Substitutions in a minibinder against a PD(D/E)XK endonuclease domain-containing protein

The target is a PD(D/E)XK endonuclease domain-containing protein from Gammaproteobacteria.

Target sequence: MPMIDHGMKTDVLISDGNKFYRIQVKSVECFEENTVVPDQWQNAQIDYVIYFSRCSNWGYIAPPFKGKRRVNHPEHVRFHQHPENFRKAFGKA

Starting binder sequence: MSLFVHEASLSERRLELILEAVAAKLNRSKDRWNVEVRIGKRTFTFEFRRDPNGGYTFRLIREEQ

Predicted starting complex, target first:
Amino acid sequence: MPMIDHGMKTDVLISDGNKFYRIQVKSVECFEENTVVPDQWQNAQIDYVIYFSRCSNWGYIAPPFKGKRRVNHPEHVRFHQHPENFRKAFGKA
Amino acid sequence: MSLFVHEASLSERRLELILEAVAAKLNRSKDRWNVEVRIGKRTFTFEFRRDPNGGYTFRLIREEQ
């Protein structure tokens, strides 16, 4: 069976009772940051999509988008998978 | 705290990263507040406490399915 790299995803809804964030988390089984990812949430109200590489220590925080685009698209905020780097990146998004 | 999560793309470490960052965007006026996290059919309730140094601590106080 060909092992086509499919990112696995999880929807996380976070709320304090007044404000809600709907966040989609995807794993990307790829070392290269220019890999193409699809939009798989077209009818969902998603605030952020967060990509975590499973092959390296990079990640990207993306707004919802249509169609396909590279994971390192200029609108996306890059982070290393370390707490301080992620918090800083999430604050920019 | 130990949070056991079986979601394919979400580890306990990744959830903690996300939760801390989102809590910082939600509300900064309180010393304590609750945050509900829904993953699939499971709902987790965390209690957040403000650290005087600008960070947060949190613990799981409820889990339901």

Every structure and binding outcome here is a computed prediction, not a laboratory measurement.

Q: Judge the binder's N27Y variant in trial 1: does predicted binding to the target drop?

A: Yes, it drops. Binder N27 lies in a loop and only grazes target D16. With the bulkier tyrosine, the binder cannot be placed reliably on the target, so there are no new contacts to explain the loss. The starting design remains the current lead.

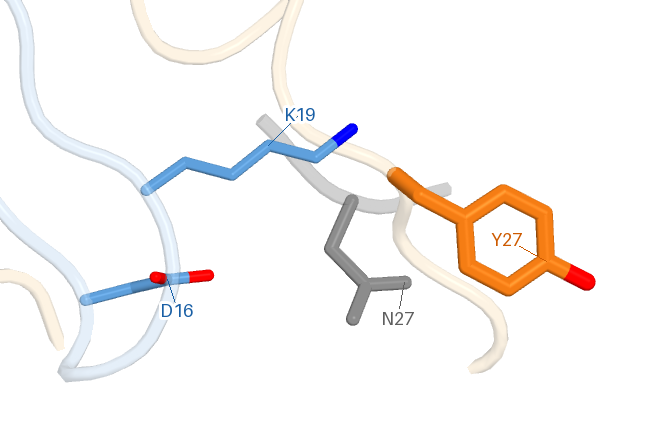
N27Y is shown with the old side chain in gray, the new one in orange, and target D16 and K19 in blue. Only one of the repeated predictions is pictured each time, with dashes for its possible hydrogen bonds; the discussion ignores those that don't recur across predictions.

Q: In trial 2, is the binder predicted to bind the target better with L26I?

A: No, worse. L26, in the binder's first helix, rests against target D16, K19 and Y21, while the isoleucine variant has no dependable modelled position. Isoleucine is just as hydrophobic but branches closer to the backbone, which may suit this helical site poorly. Leucine stays.

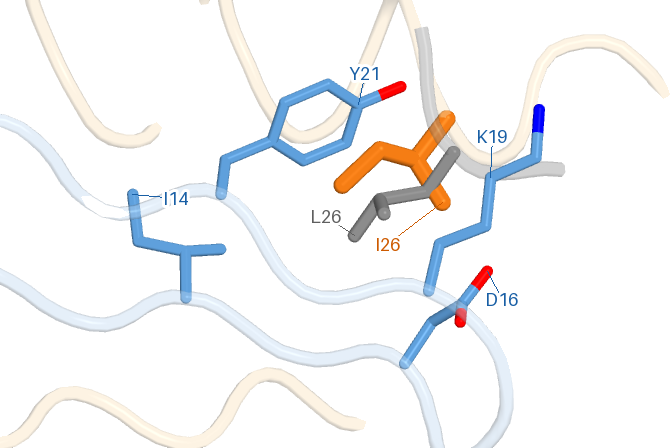
L26I is shown with target I14, D16, K19 and Y21.

Q: Does I39K, in trial 3, render the binder less effective in modelled binding?

A: No; about equally effective. I39, in the binder's first strand, sits against target V12, whereas lysine only brushes target D11. Binder E7 also loses contact with target T10, and binder A8 and S9 stop packing against target M8. The contacts do not explain why these losses cost so little. The current lead is unchanged.

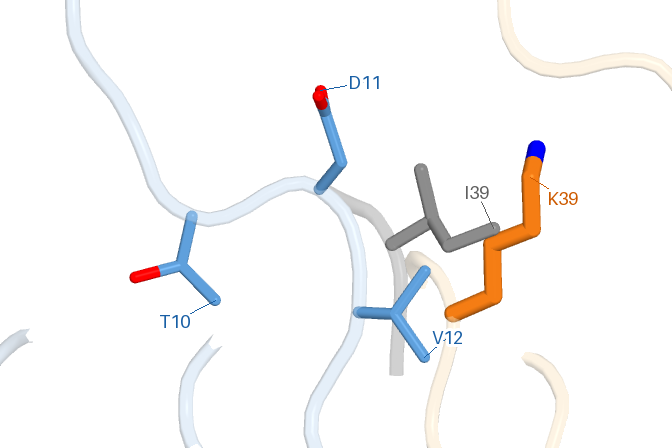
I39K appears beside target T10, D11 and V12.

Q: Judge the L17W variant in trial 4: does predicted binding drop?

A: No, it climbs sharply. L17, in the binder's first helix, touches target P83 and F86. Tryptophan keeps those partners and also reaches target F52, Q81 and H82, so its broad ring probably covers this partly aromatic patch more fully. Nearby, binder R14 switches its hydrogen bond from target S27 to Q81. The L17W variant becomes the current lead.

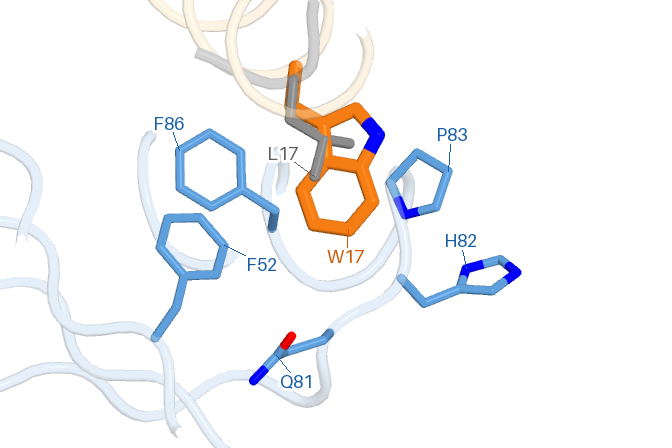
L17W is shown among target F52, Q81, H82, P83 and F86.

Q: In trial 5, is the binder expected to bind better with I39A?

A: No, worse. Alanine gives up this strand position's contact with target V12 and scarcely reaches target D11. Binder S9 also loses its packing against target M8 and K9 and its hydrogen bond to the backbone of target T10. A methyl group probably offers too little nonpolar surface here, and the current lead keeps I39.

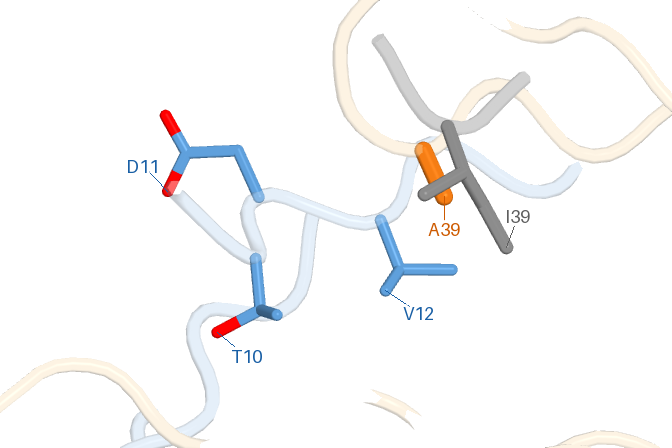
I39A is drawn with target T10, D11 and V12.

Q: Does L26I, now alongside W17 in trial 6, render the binder less effective in predicted binding?

A: Yes, less effective. This time the complex can be modelled: isoleucine keeps leucine's contacts with target D16 and Y21 but loses K19. Binder R38 gains packing against target L13, while binder A8 and S9 loosen against the target's M8 and K9 loop. The repeated decline suggests that branching near the backbone fits poorly here. L26 stays.

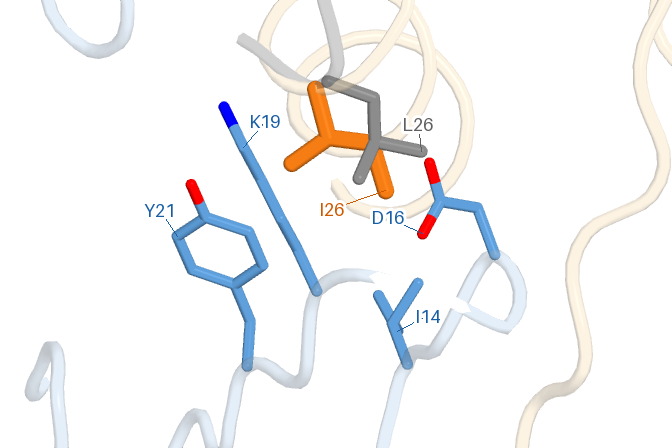
L26I appears with target I14, D16, K19 and Y21.

Q: Judge the R28K variant in trial 7: does computed binding drop?

A: Yes, it drops. R28, in a binder loop, lies against target D16 and forms a salt bridge with it. Lysine keeps the positive charge but makes no lasting target contact, and binder A8 loses touch with target M8. Arginine's longer reach and forked tip probably matter as well as its charge, and the current lead retains it.

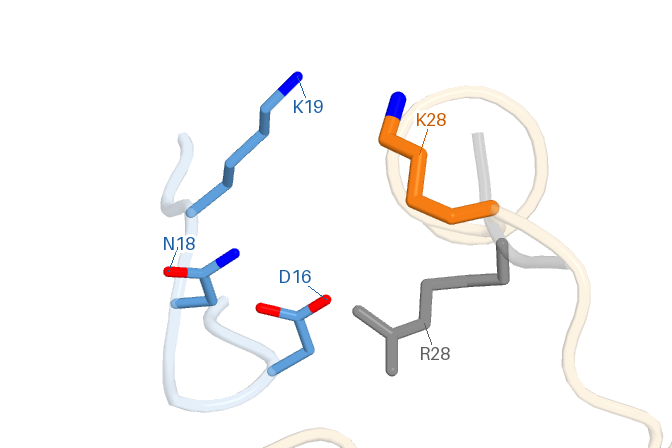
R28K is shown with target D16, N18 and K19.

Q: In trial 8, is the binder predicted to bind better with A21W?

A: No, far worse. A21, in the binder's first helix, nestles against target F86 and F90. Tryptophan touches target I23, Y48 and F90 and hydrogen bonds to the F90 backbone, but it loses F86, and binder V22 and K25 no longer lie against target F90. The large ring seems to crowd a snug fit at its neighbors' expense. Alanine stays.

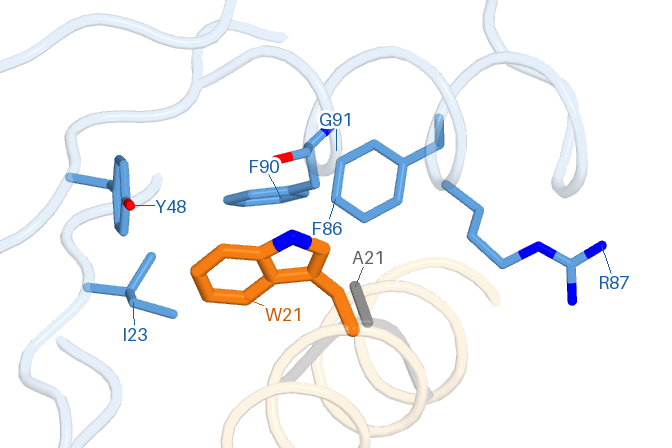
A21W is drawn among target I23, Y48, F86, R87, F90 and G91.

Q: Does L26M, in trial 9, render the binder less effective in modelled binding?

A: No, far more effective. Methionine keeps this helix position's contacts with target D16 and Y21, though not K19. Binder K25 gains a hydrogen bond to the backbone of target F90, binder R38 settles against target L13, and binder R14 returns from target Q81 to S27. Binder S9 loses packing against target M8 and K9. Methionine adds no partner of its own, so its flexible, unbranched chain may help by letting the surrounding interface seat better. The current lead is now L17W/L26M.

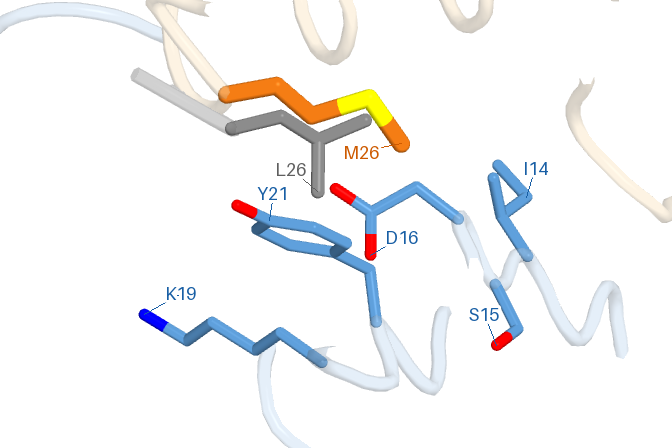
L26M is shown with target I14, S15, D16, K19 and Y21.

Q: Judge the Y56R variant in trial 10: does predicted binding drop?

A: Yes, it drops. Y56, in the binder's third strand, leans against target R87. Arginine replaces that contact with a positive charge close to R87's own, so repulsion is a likely cause. Binder K25 also loses a hydrogen bond to the backbone of target A93. Tyrosine is retained.

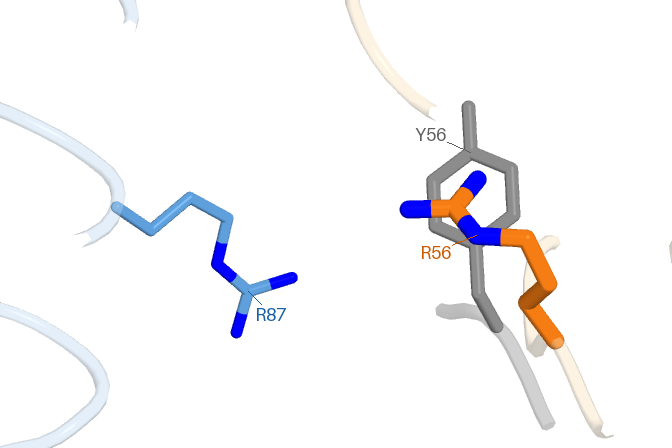
Y56R appears next to target R87.

Q: In trial 11, is the binder expected to bind better with F44Y?

A: No, about the same. Position 44 lies in the binder's second strand, where neither phenylalanine nor tyrosine keeps in contact with the target. The added hydroxyl presumably has nothing to engage across the interface, and the substitution is not carried forward.

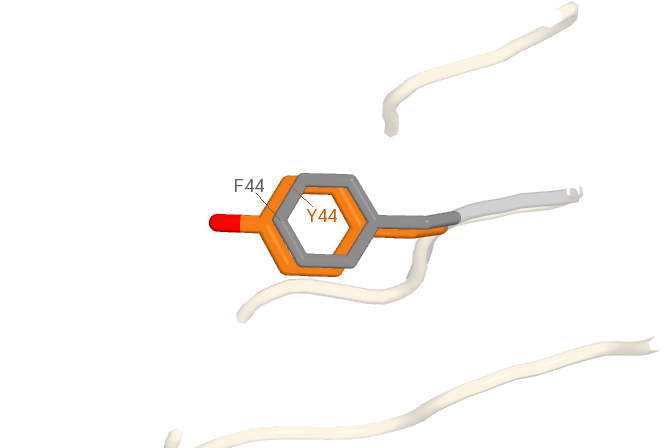
F44Y is shown with no target residue near enough to draw.

Q: Does A8S, in trial 12, render the binder less effective in computed binding?

A: No; about equally effective. A8, in a binder loop, skims target H6, M8, S27 and R54. Serine sits more firmly against target M8, but binder Y56 loses contact with target R87. The loop appears to tolerate either small residue, and the current lead keeps alanine.

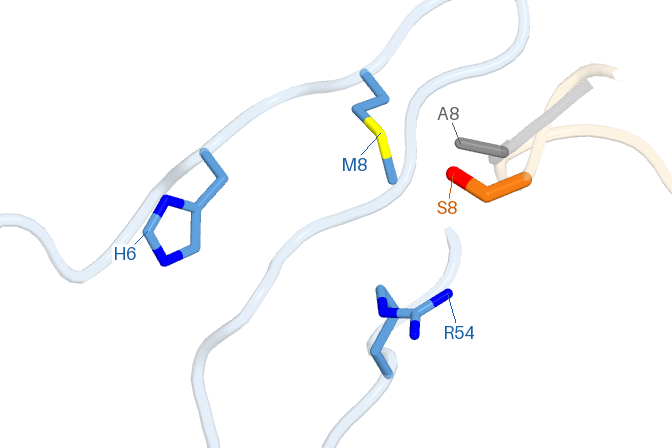
A8S is drawn with target H6, M8 and R54.

Q: Judge the E36V variant in trial 13: does predicted binding drop?

A: Yes, it drops steeply. E36, in the binder's first strand, hydrogen bonds backbone to backbone with target S15, and valine preserves that link. Farther away, binder S9 loses its hydrogen bonds to target T10 and the V25 backbone, along with its V25 packing, while binder L10 meets target V25 and binder M26 meets target S15. The weakened S9 anchor may account for the drop, although the local contacts do not show how valine would cause it. E36 stays.

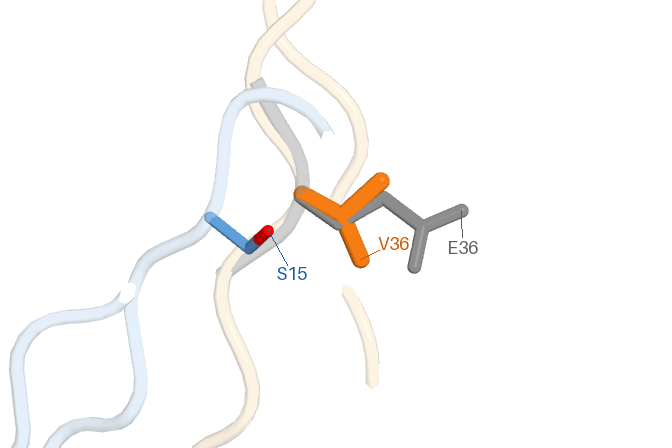
E36V is shown beside target S15.

Q: In trial 14, is the binder predicted to bind better with M26V?

A: No, far worse. Methionine spans target D16 and Y21, but valine reaches only Y21. Binder E20 and Y56 both let go of target R87, breaking the E20 salt bridge, though binder L10 gains contact with target V25. Valine is short and, like isoleucine, branches beside the backbone, which supports the idea that this helix site needs reach and flexibility. M26 stays.

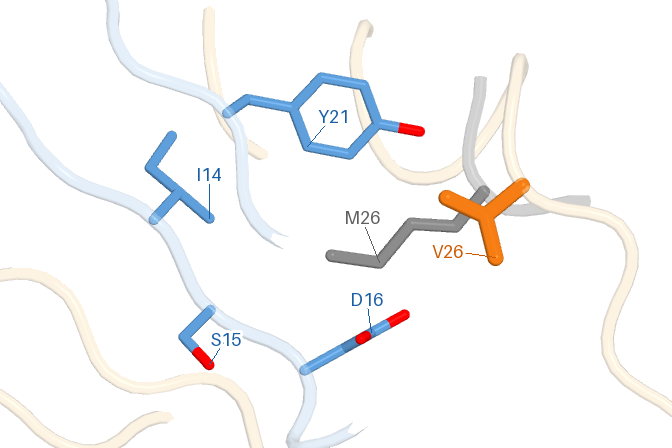
M26V appears with target I14, S15, D16 and Y21.

Q: Does W17L, in trial 15, render the binder less effective in modelled binding?

A: Yes, less effective. Returning to leucine preserves contact with target P83 and F86 but surrenders F52, Q81 and H82. Binder E7 also loses packing against target T10, as do binder E20 and Y56 against target R87, while the backbone of binder A8 gains a hydrogen bond to target S27. The larger ring appears to remain useful with M26 present, and the current lead keeps it.

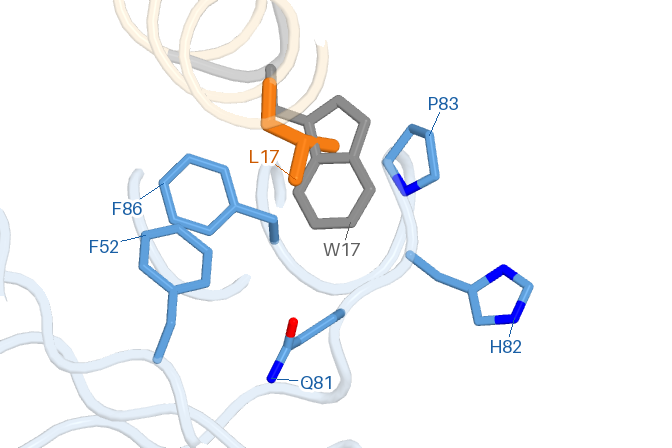
W17L is drawn among target F52, Q81, H82, P83 and F86.

Q: Judge the A21S variant in trial 16: does predicted binding drop?

A: No, it holds roughly steady. Serine keeps alanine's contact with target F90 but not F86. Binder R14 loses its hydrogen bond to target S27, and binder E20 and Y56 lose packing against target R87. Set beside A21W, this suggests that small size matters more here than a strictly nonpolar side chain. The current lead keeps A21.

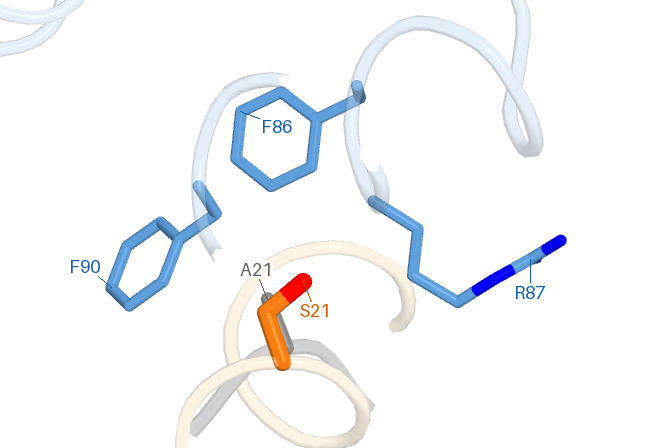
A21S is shown with target F86, R87 and F90.

Q: In trial 17, is the binder expected to bind better with I39D?

A: No, far worse. Aspartate abandons target V12 for faint contact with K9 and T10, and the binder shifts on the target. Binder W33 now meets target I14 and D16, and binder N34 pairs backbones with target S15, but binder E7 loses target T10 and binder S9 loses its hold on target V25. A short, charged side chain is probably a poor partner for nonpolar V12. I39 stays.

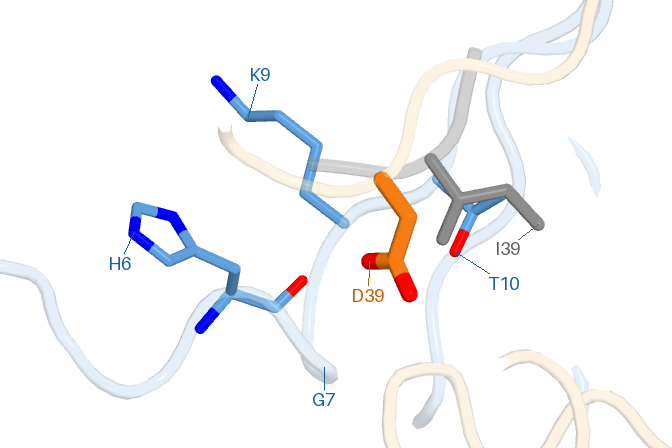
I39D is shown with target H6, G7, K9 and T10, with the old binder laid onto the new pose.

Q: Does I39N, in trial 18, render the binder less effective in predicted binding?

A: Yes, far less effective. Asparagine keeps target V12, adds M8 and K9, and hydrogen bonds to the backbone of target K9 and D11. Binder F4 also engages target E29, and binder V5 meets target K26. Yet binder S9 loses its hydrogen bonds to target T10 and V25, and its V25 packing. The new contacts apparently cannot replace that anchor and isoleucine's nonpolar bulk, and the current lead stands.

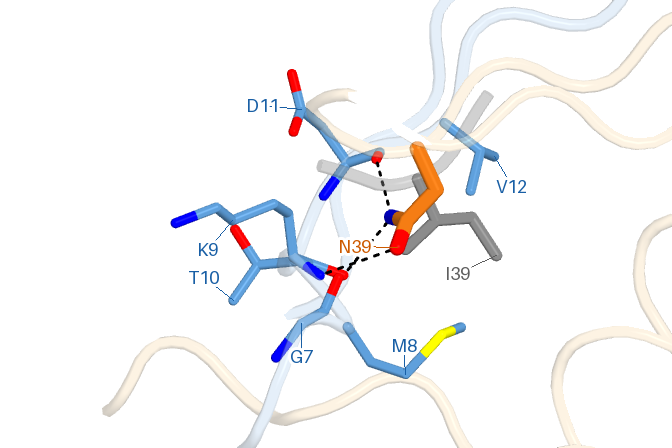
I39N appears with target G7, M8, K9, T10, D11 and V12.

The best design overall is L17W/L26M, which has a confidently modelled interface and is predicted to bind far better than the start.

Final binder sequence: MSLFVHEASLSERRLEWILEAVAAKMNRSKDRWNVEVRIGKRTFTFEFRRDPNGGYTFRLIREEQ

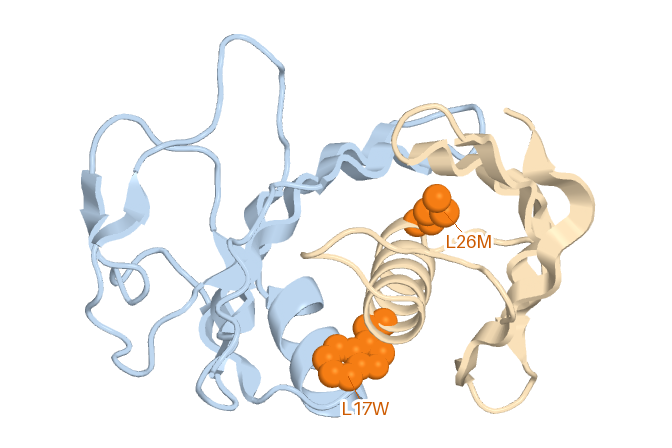
The final complex has the target in pale blue, the binder in pale orange, and the L17W/L26M side chains as orange spheres.

Against this target, the predictions favor a first helix with a broad aromatic ring at binder position 17, facing target F52, Q81 to P83, and F86. They favor a small residue at binder position 21, against target F90, and a long, unbranched methionine at 26, against target D16 and Y21. Binder I18, V22 and K25 complete this face, though they are not varied.

Around that helix, the predictions favor keeping binder R28 for its salt bridge to target D16, binder E20 and Y56 beside target R87, and the hydrogen bonds of binder S9. In the binder's first strand, which pairs with the backbone of target L13 and S15, they favor glutamate over valine at 36 and a substantial hydrocarbon portion at 39, from isoleucine or perhaps lysine's long stem. The binder residues to avoid are tryptophan at 21, isoleucine or valine at 26, tyrosine at 27, lysine at 28, arginine at 56, and alanine, aspartate or asparagine at 39.